# Redesigning a minibinder for a NUDIX domain protein

The target is a NUDIX domain-containing protein from Hyphomicrobiales: MNARYAIFGVFHRTLGQRFLRWKRSLTLGARVAVIDSQGRFLLVKQSYAPGWLFPGGGVEFGETCEQAALRELHEEAEVTPTGPLVLHGVFSNHTKFPGDHLVIYTLREFAWNGFTPTREIVAAEFFAPDSLPDDTMGSTRRRIDEILGKTARSADW

The starting binder is a helical protein of 87 residues: DDERERRKRDKERAFDLIEELSKELREYVDRNGLSEADFQEAKALLFGFAKRQSAYFPFEEVKVVLEEFRAALENDESLEDAIAILM

Structure prediction before any mutation:
Amino acid sequence: MNARYAIFGVFHRTLGQRFLRWKRSLTLGARVAVIDSQGRFLLVKQSYAPGWLFPGGGVEFGETCEQAALRELHEEAEVTPTGPLVLHGVFSNHTKFPGDHLVIYTLREFAWNGFTPTREIVAAEFFAPDSLPDDTMGSTRRRIDEILGKTARSADW
Amino acid sequence: DDERERRKRDKERAFDLIEELSKELREYVDRNGLSEADFQEAKALLFGFAKRQSAYFPFEEVKVVLEEFRAALENDESLEDAIAILM
Repeated sequence: MNARYAIFGVFHRTLGQRFLRWKRSLTLGARVAVIDSQGRFLLVKQSYAPGWLFPGGGVEFGETCEQAALRELHEEAEVTPTGPLVLHGVFSNHTKFPGDHLVIYTLREFAWNGFTPTREIVAAEFFAPDSLPDDTMGSTRRRIDEILGKTARSADW
Repeated sequence: DDERERRKRDKERAFDLIEELSKELREYVDRNGLSEADFQEAKALLFGFAKRQSAYFPFEEVKVVLEEFRAALENDESLEDAIAILM
């Protein structure tokens, strides 16, 4: 093996280690099922993807899952909690993003006066579970059915 | 705080890059006879990748991965292989 291959090999392993660190990392997202007194669920619509889903986003370094859920809820939907987040479950998203997991909370006590659309979120609206938009994400429908007691909680998103 | 503000700005920079890359993705989709659904799915994965990874990595690291995706398109690698870079 000549020196050129040895140096190239070390350089590639270093880049590969950084790439593998990214690929092997576990990530957490936190989402909130906000449920009003009429049993309707708050959904948001992203600007860059089809479908309606729960508000939420990534858990950042230095915050708890609840802190991330509350931060994202405020940023995406301008919801102010007035009662507790209640853990619904933790779900693997491995079929879409290996190593990704989602923590889902419910919130039943809150203040909401509507929201201002952002670059990422173009709509936010409460929907009755029997009148969800046709393009509601399948994962969102599954969580709603679990929360309503229609199905057992899945391990998968 | 100041670190969270920086992460938000880094995410916005990644989104700006993805908007540019979306033009190249459109050209790739067209020249490879792929569908509008394929374009929209790949675009959503790019934005989802940036949103998820910007919580943990600075823009320069997210950019490296996005540039690898770009290179895969330029080399006419399969869409499946290009998407795997993001996963």

Every structure and binding outcome here comes from computation rather than experiment.

The site has a charged side and an aromatic side. Binder helix 1 forms salt bridges with the target's Glu60, Glu63, Glu75, Arg119 and Glu120. Helix 2 lies against the target's Trp22, Tyr48, Phe61 and Phe97, and helix 3 reaches its Arg21 and Trp22. Each design is built from and compared with the current lead, initially the starting binder. All substitutions are in the binder.

## Arg6Gln, Lys43Arg and Phe47His

Carrying Arg6Gln, Lys43Arg and Phe47His, the binder is predicted to bind less readily, and the design is dropped. Position 6 has no steady contact in either form. Arg43, in helix 2, adds packing and a backbone hydrogen bond to target Tyr48. His47 still touches that tyrosine, but its smaller, more polar ring may be a poorer partner than phenylalanine. Binder Lys11 also trades target Glu120 for Glu60, coming near the like charge of Arg71.

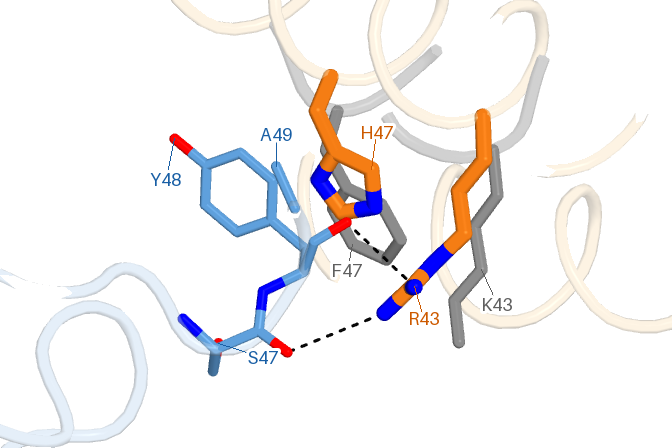
Phe47His and Lys43Arg beside target Tyr48 and Ala49, with old side chains gray, new ones orange and target residues blue. Each close-up shows one of several predicted models, with close polar atoms joined by dashes; a bond that most other predictions lack is treated as absent in the text.

## Phe15Leu and Ala44Val

Introducing Phe15Leu and Ala44Val lowers the predicted affinity. In helix 1, Leu15 keeps the phenylalanine's partners, target Tyr48, Arg119 and Glu120, though without an aromatic face. In helix 2, the branched Val44 only grazes target Ala49, against which alanine fits. Binder Lys51 loses its salt bridge to target Glu120. Either substitution could be responsible, and neither is kept.

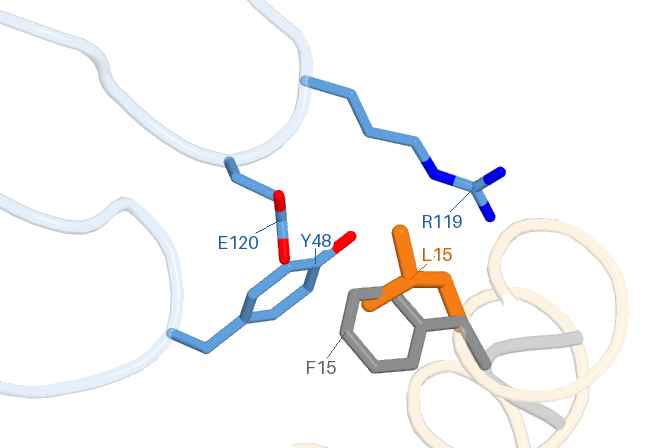
Phe15Leu with target Tyr48, Arg119 and Glu120.

## Phe15Pro, Gln53Tyr and Phe57Met

The variant with Phe15Pro, Gln53Tyr and Phe57Met shows a large loss in predicted affinity and is discarded. Its placement on the target is uncertain, so new contacts cannot be assigned. Proline lacks the backbone hydrogen that a helix needs and may distort helix 1, while the other substitutions replace residues that rest on target Trp22.

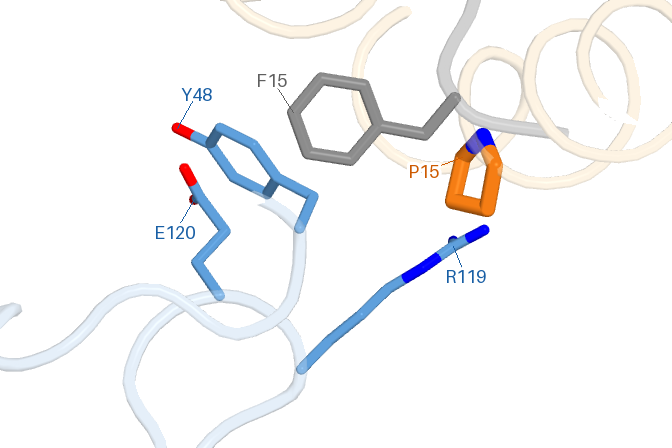
Phe15Pro, laid onto the earlier design's pose, with target Tyr48, Arg119 and Glu120.

## Lys51Glu and Glu68Lys

If the binder takes Lys51Glu and Glu68Lys, its complex is expected to form less readily, so the lead stands. Lys51, in helix 2, bridges target Glu76 and Glu120. Glutamate forfeits those bridges and brings negative charge toward an acidic patch, the likeliest cause of the loss. Lys68, in helix 3, only brushes target Phe19.

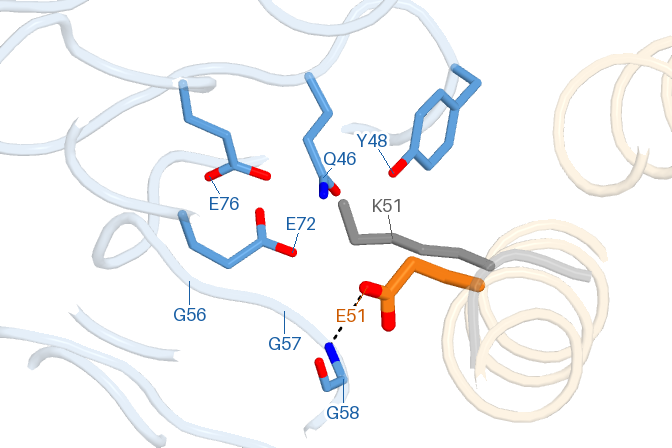
Lys51Glu with target Tyr48, Gly56, Glu72 and Glu76.

## Glu12Met and Val65Ile

Predicted binding after Glu12Met and Val65Ile is on par with that of the current lead, which is retained. Met12 exchanges a salt bridge to target Arg119 for packing against Arg119 and Glu120. Ile65, in helix 3, keeps target Trp22 and also reaches Phe19. The added nonpolar contact may offset the lost bridge.

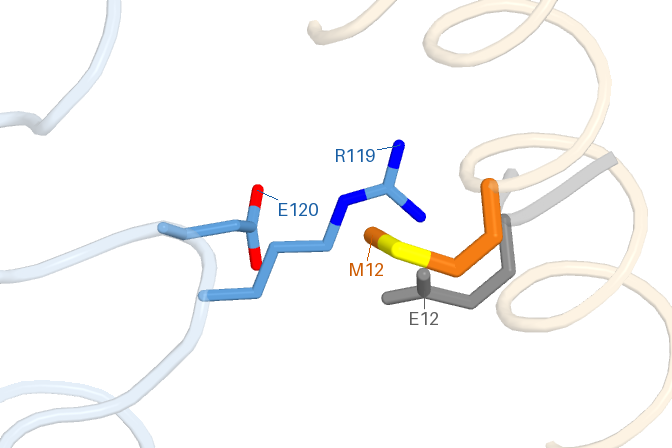
Glu12Met with target Arg119 and Glu120.

## Arg4Phe and Arg52Val

With Arg4Phe and Arg52Val, the binder is predicted to engage the target less readily and is set aside. No reliable arrangement of the complex emerges. In the lead, Arg4 pairs with target Glu60 and Glu63, and Arg52 lies against target Phe97. Phenylalanine cannot form salt bridges and valine has little reach, so both are plausible costs.

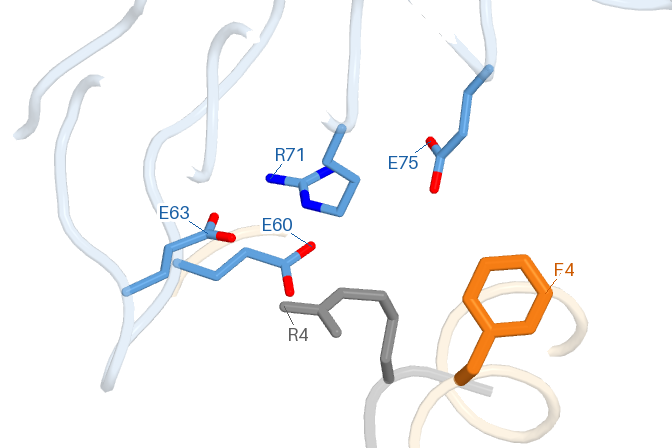
Arg4Phe with target Glu60, Glu63, Arg71 and Glu75.

## Lys8Gln, Glu19Arg and Ala84Phe

Introducing Lys8Gln, Glu19Arg and Ala84Phe reduces the computed affinity, and the design is dropped. Its position is again uncertain. Gln8 removes the charge that pairs with target Glu75, and Arg19 puts a positive charge where glutamate paired with target Arg119. Phe84 adds bulk in helix 4, where alanine just reaches target Lys23. Poorer charge matching is a reasonable, unproven explanation.

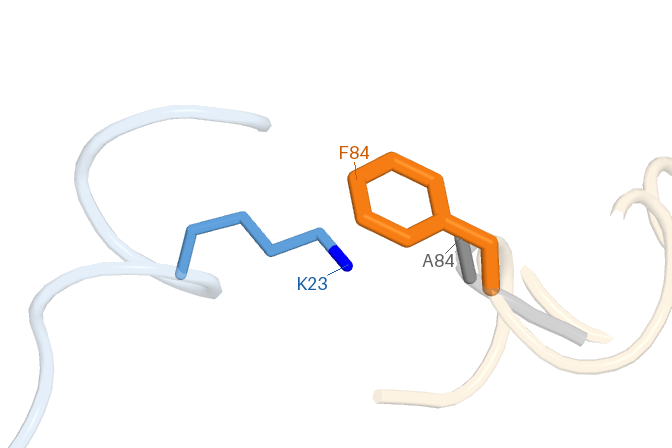
Ala84Phe near target Lys23.

## Gln53Phe and Phe57Leu

The Gln53Phe and Phe57Leu variant shows essentially no change in predicted affinity and is not adopted. Phe53 gives up glutamine's hydrogen bond to target Trp22 but contacts both Trp22 and Phe19. Leu57, in the loop after helix 2, stays on Trp22. The binder shifts, and its Phe49 moves from target Trp22 to Phe19. This patch appears to accept more than one nonpolar arrangement.

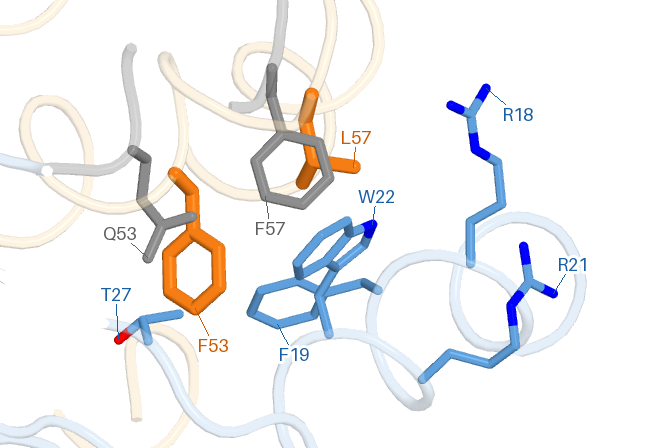
Gln53Phe and Phe57Leu with target Phe19, Arg21 and Trp22.

## Ala44Gln and Leu86Pro

If the binder undergoes Ala44Gln and Leu86Pro, the complex is predicted to form less readily, and the lead is unchanged. Gln44 keeps target Ala49 and extends to Met137, while Pro86 loses a faint contact with target Trp22. The binder shifts, parting its Glu12 from target Arg119, Arg52 from target Phe97, and Met87 from target Lys23. Either the longer side chain or a disturbed end of helix 4 could cause this.

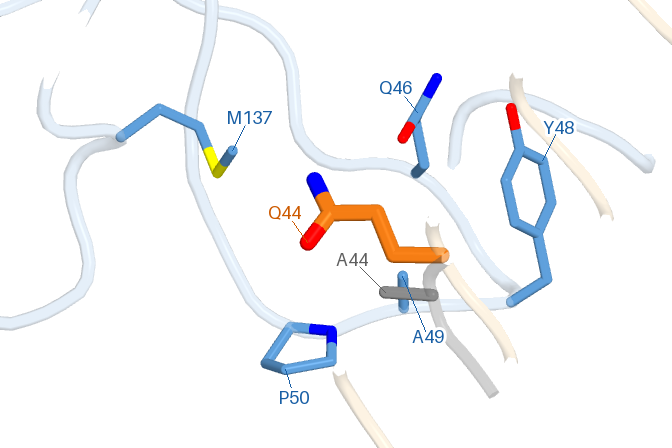
Ala44Gln with target Tyr48, Ala49, Pro50 and Met137.

## Gly48Ser and Gln53Leu

Predicted binding after Gly48Ser and Gln53Leu is better than that of the current lead, and both are carried forward. Gly48 hardly reaches the target, whereas serine meets target Phe97 and should also make helix 2 less flexible. Leu53 loses the hydrogen bond to target Trp22 but offers its ring a nonpolar surface. Between them, binder Arg52 gains a hydrogen bond to target Thr27 and packing with Asp100. The contributions of the substitutions cannot be separated.

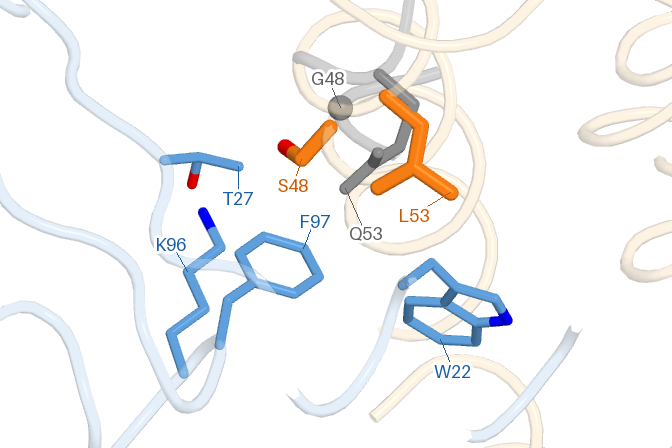
Gln53Leu and Gly48Ser with target Trp22, Thr27 and Phe97.

## Leu45Lys and Glu68Arg

Given Leu45Lys and Glu68Arg, the binder is predicted to bind more readily and becomes the current lead. In the preceding lead, Leu45 of helix 2 only skims target Lys96 and Phe97. Lysine lays its chain against Phe97 and hydrogen-bonds to the Lys96 backbone, a good match for a loop offering both a ring and polar backbone atoms. Arg68 touches target Phe19, as Glu68 does in that lead, and binder Met87 gains target Pro98. The contacts point to Lys45, although it is not tested alone.

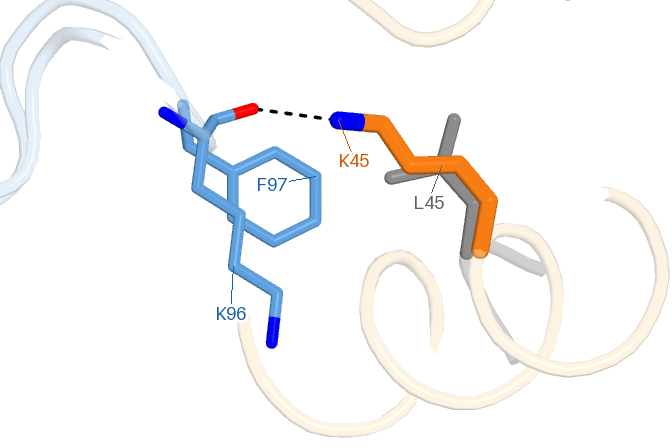
Leu45Lys with target Lys96 and Phe97.

## Lys43Arg and Met87Gln

Introducing Lys43Arg and Met87Gln lowers the modelled affinity, and the pair is dropped. Arg43 scarcely reaches target Tyr48. At the binder's C terminus, Gln87 makes a backbone hydrogen bond to target Lys23 but loses methionine's packing on target Lys96 and Pro98. Binder Lys45 and Ser48 also lose their contacts with that loop, suggesting that methionine helps hold the binder against it.

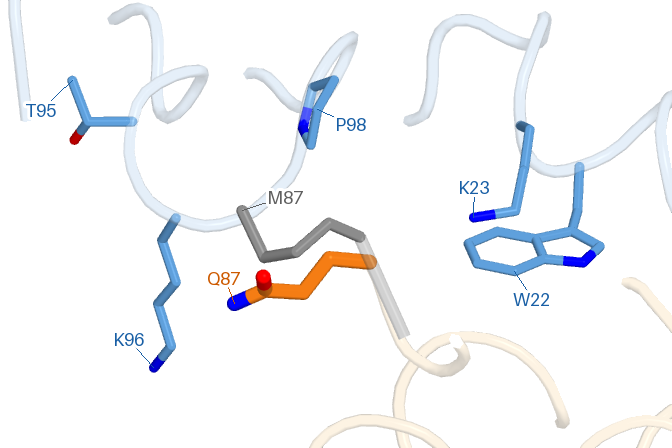
Met87Gln with target Lys23, Lys96 and Pro98.

## Lys43Arg, Tyr56Thr and Ala84Arg

The variant combining Lys43Arg, Tyr56Thr and Ala84Arg shows a gain in predicted affinity and becomes the current lead. Arg43 again only grazes target Tyr48. Thr56, at the end of helix 2, keeps target Phe61 but surrenders tyrosine's packing on Thr27 and Val59 and its hydrogen bonds to the Leu28 and Val59 backbone. Binder Ala55 now meets target Gly58, so the smaller neighbor may let the helix settle closer. Arg84 adds a backbone hydrogen bond to target Lys23. No single substitution can be credited, but the design improves despite losing the tyrosine's contacts.

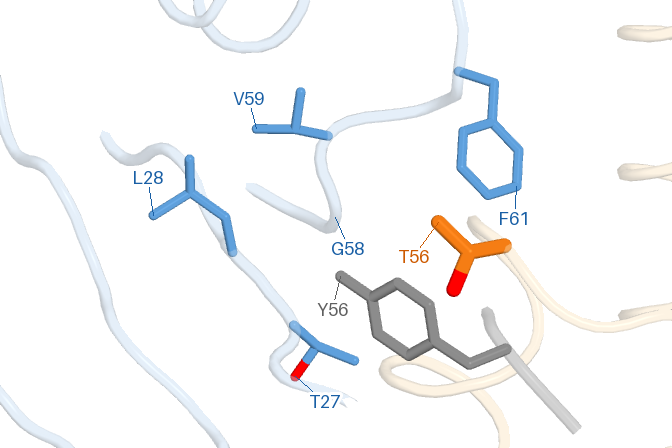
Tyr56Thr with target Thr27, Leu28, Gly58, Val59 and Phe61.

## Arg43Tyr and Arg68Thr

If the binder takes Arg43Tyr and Arg68Thr, its complex is expected to form far less readily, so the lead stands. Tyr43 packs against target Tyr48, and Thr68 contacts target Ile7 where arginine brushes Gln17. However, the binder shifts: its Phe15 leaves target Tyr48, Arg7 loses packing with target Glu60, and Lys8 loses its bridge to target Glu75. The new contacts seem to come at the expense of helix 1.

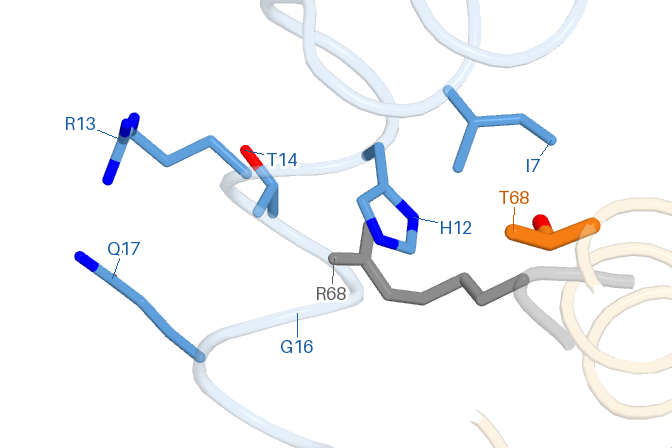
Arg68Thr with target Ile7, Arg13 and Gln17.

## Arg4Trp and Asn75Leu

Predicted binding after Arg4Trp and Asn75Leu is far worse than that of the current lead, and neither is kept. Trp4 rests against target Glu63 and Arg71 but cannot replace the salt bridges to Glu60 and Glu63. Binder position 75, in helix 3, has no steady contact either way. The lost charge is the likelier cause, consistent with the design containing Arg4Phe.

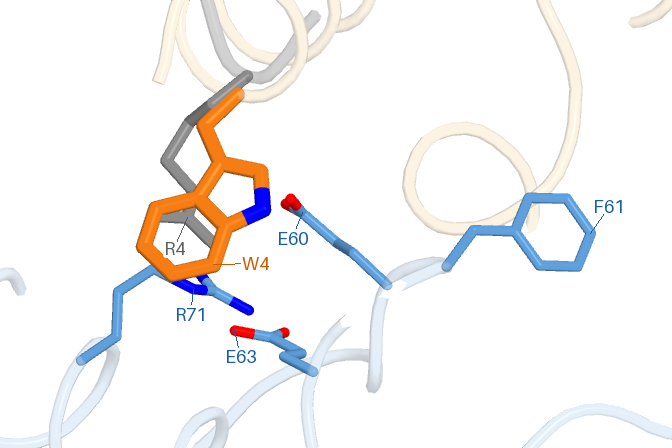
Arg4Trp with target Glu60, Glu63 and Arg71.

## Ala72Thr and Glu77Asp

Bearing Ala72Thr and Glu77Asp, the binder is predicted to bind about as before, and the lead is retained. Neither position 72 in helix 3 nor position 77 in the following loop holds a steady target contact, before or after. Modest changes here appear to be tolerated.

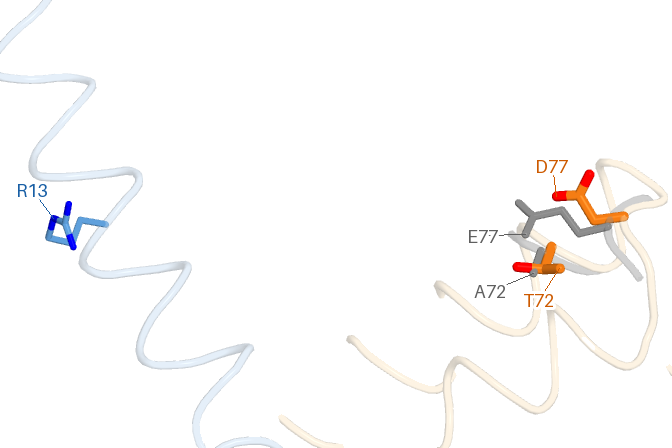
Glu77Asp and Ala72Thr, shown with target Arg13.

## Ala44Ser and Glu77Pro

Introducing Ala44Ser and Glu77Pro sharply lowers the predicted affinity, and the design is discarded. Ser44 still touches target Ala49, and Pro77 has no steady contact. Binder Lys45 loses target Lys96 and Phe97, while Arg52 gains a salt bridge to target Asp100 but nears the positive Arg31. The substituted residues' own contacts do not explain so large a loss. Proline may strain a loop that accepts aspartate, or serine may unsettle helix 2.

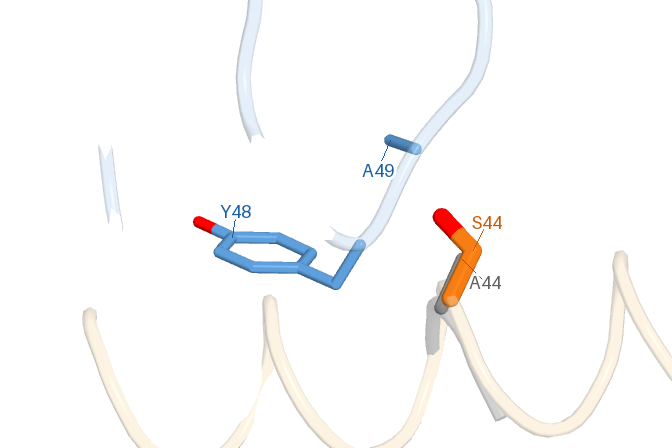
Ala44Ser with target Tyr48 and Ala49.

## Phe15His and Arg52Lys

The Phe15His and Arg52Lys variant shows a large loss in predicted affinity and is not kept. His15 hydrogen-bonds to target Arg119 but leaves Tyr48. Lys52 keeps target Phe97 and bridges Asp100, yet loses arginine's packing and hydrogen bond with Thr27. Binder Arg4, Lys8 and Lys11 also lose bridges to target Glu63, Glu75 and Glu120, respectively, although others form. Preserving a ring at 15 and a charge at 52 is apparently insufficient.

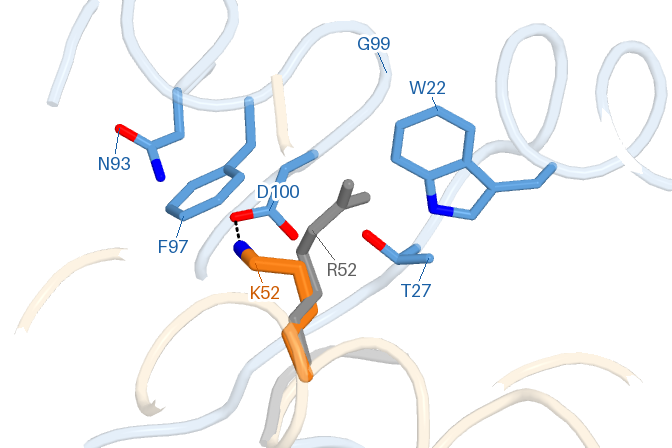
Arg52Lys with target Thr27, Phe97 and Asp100.

## The final design

The best design carries Lys43Arg, Leu45Lys, Gly48Ser, Gln53Leu, Tyr56Thr, Glu68Arg and Ala84Arg. It is predicted to bind far better than the starting binder, and its interface is modelled with confidence.

Its sequence is: DDERERRKRDKERAFDLIEELSKELREYVDRNGLSEADFQEARAKLFSFAKRLSATFPFEEVKVVLERFRAALENDESLEDAIRILM

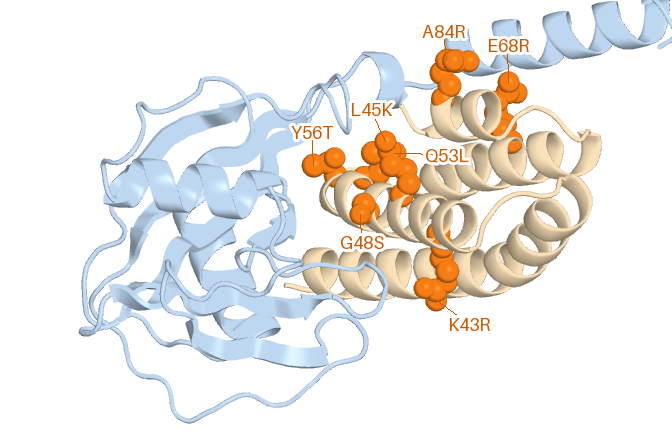
The final complex, with the target pale blue, the binder pale orange and side chains that differ from the start as orange spheres.

## What the target wants from a binder

The predictions favor positive side chains facing the target's acidic residues: binder Arg4 and Arg7 at Glu60, Arg4 also at Glu63, Lys8 at Glu75, Lys11 at Glu120, and Lys51 at Glu76 and Glu120. Target Arg119 takes acidic partners at binder positions 12 and 16, though methionine appears acceptable at 12.

Around the target's rings, they favor nonpolar contact. Binder Phe15 and Phe47 cover target Tyr48, while Phe49, Leu53, Phe57 and Val65 gather on target Trp22. Binder Lys45, Ser48, Arg52 and Met87 hold the target loop around Phe97, with Lys45 and Arg52 combining long chains and hydrogen bonding. Small residues serve at binder position 44 (alanine, against target Ala49) and 56 (threonine, against target Phe61).

The predictions argue against removing the charge at binder position 4, reversing it at 51, replacing Phe15, Ala44, Arg52 or Met87, and inserting proline. These cautions come from substitutions made in groups, so each is an inference. A new contact deserves particular suspicion when it displaces helix 1 or loosens the hold on the target's Phe97 loop.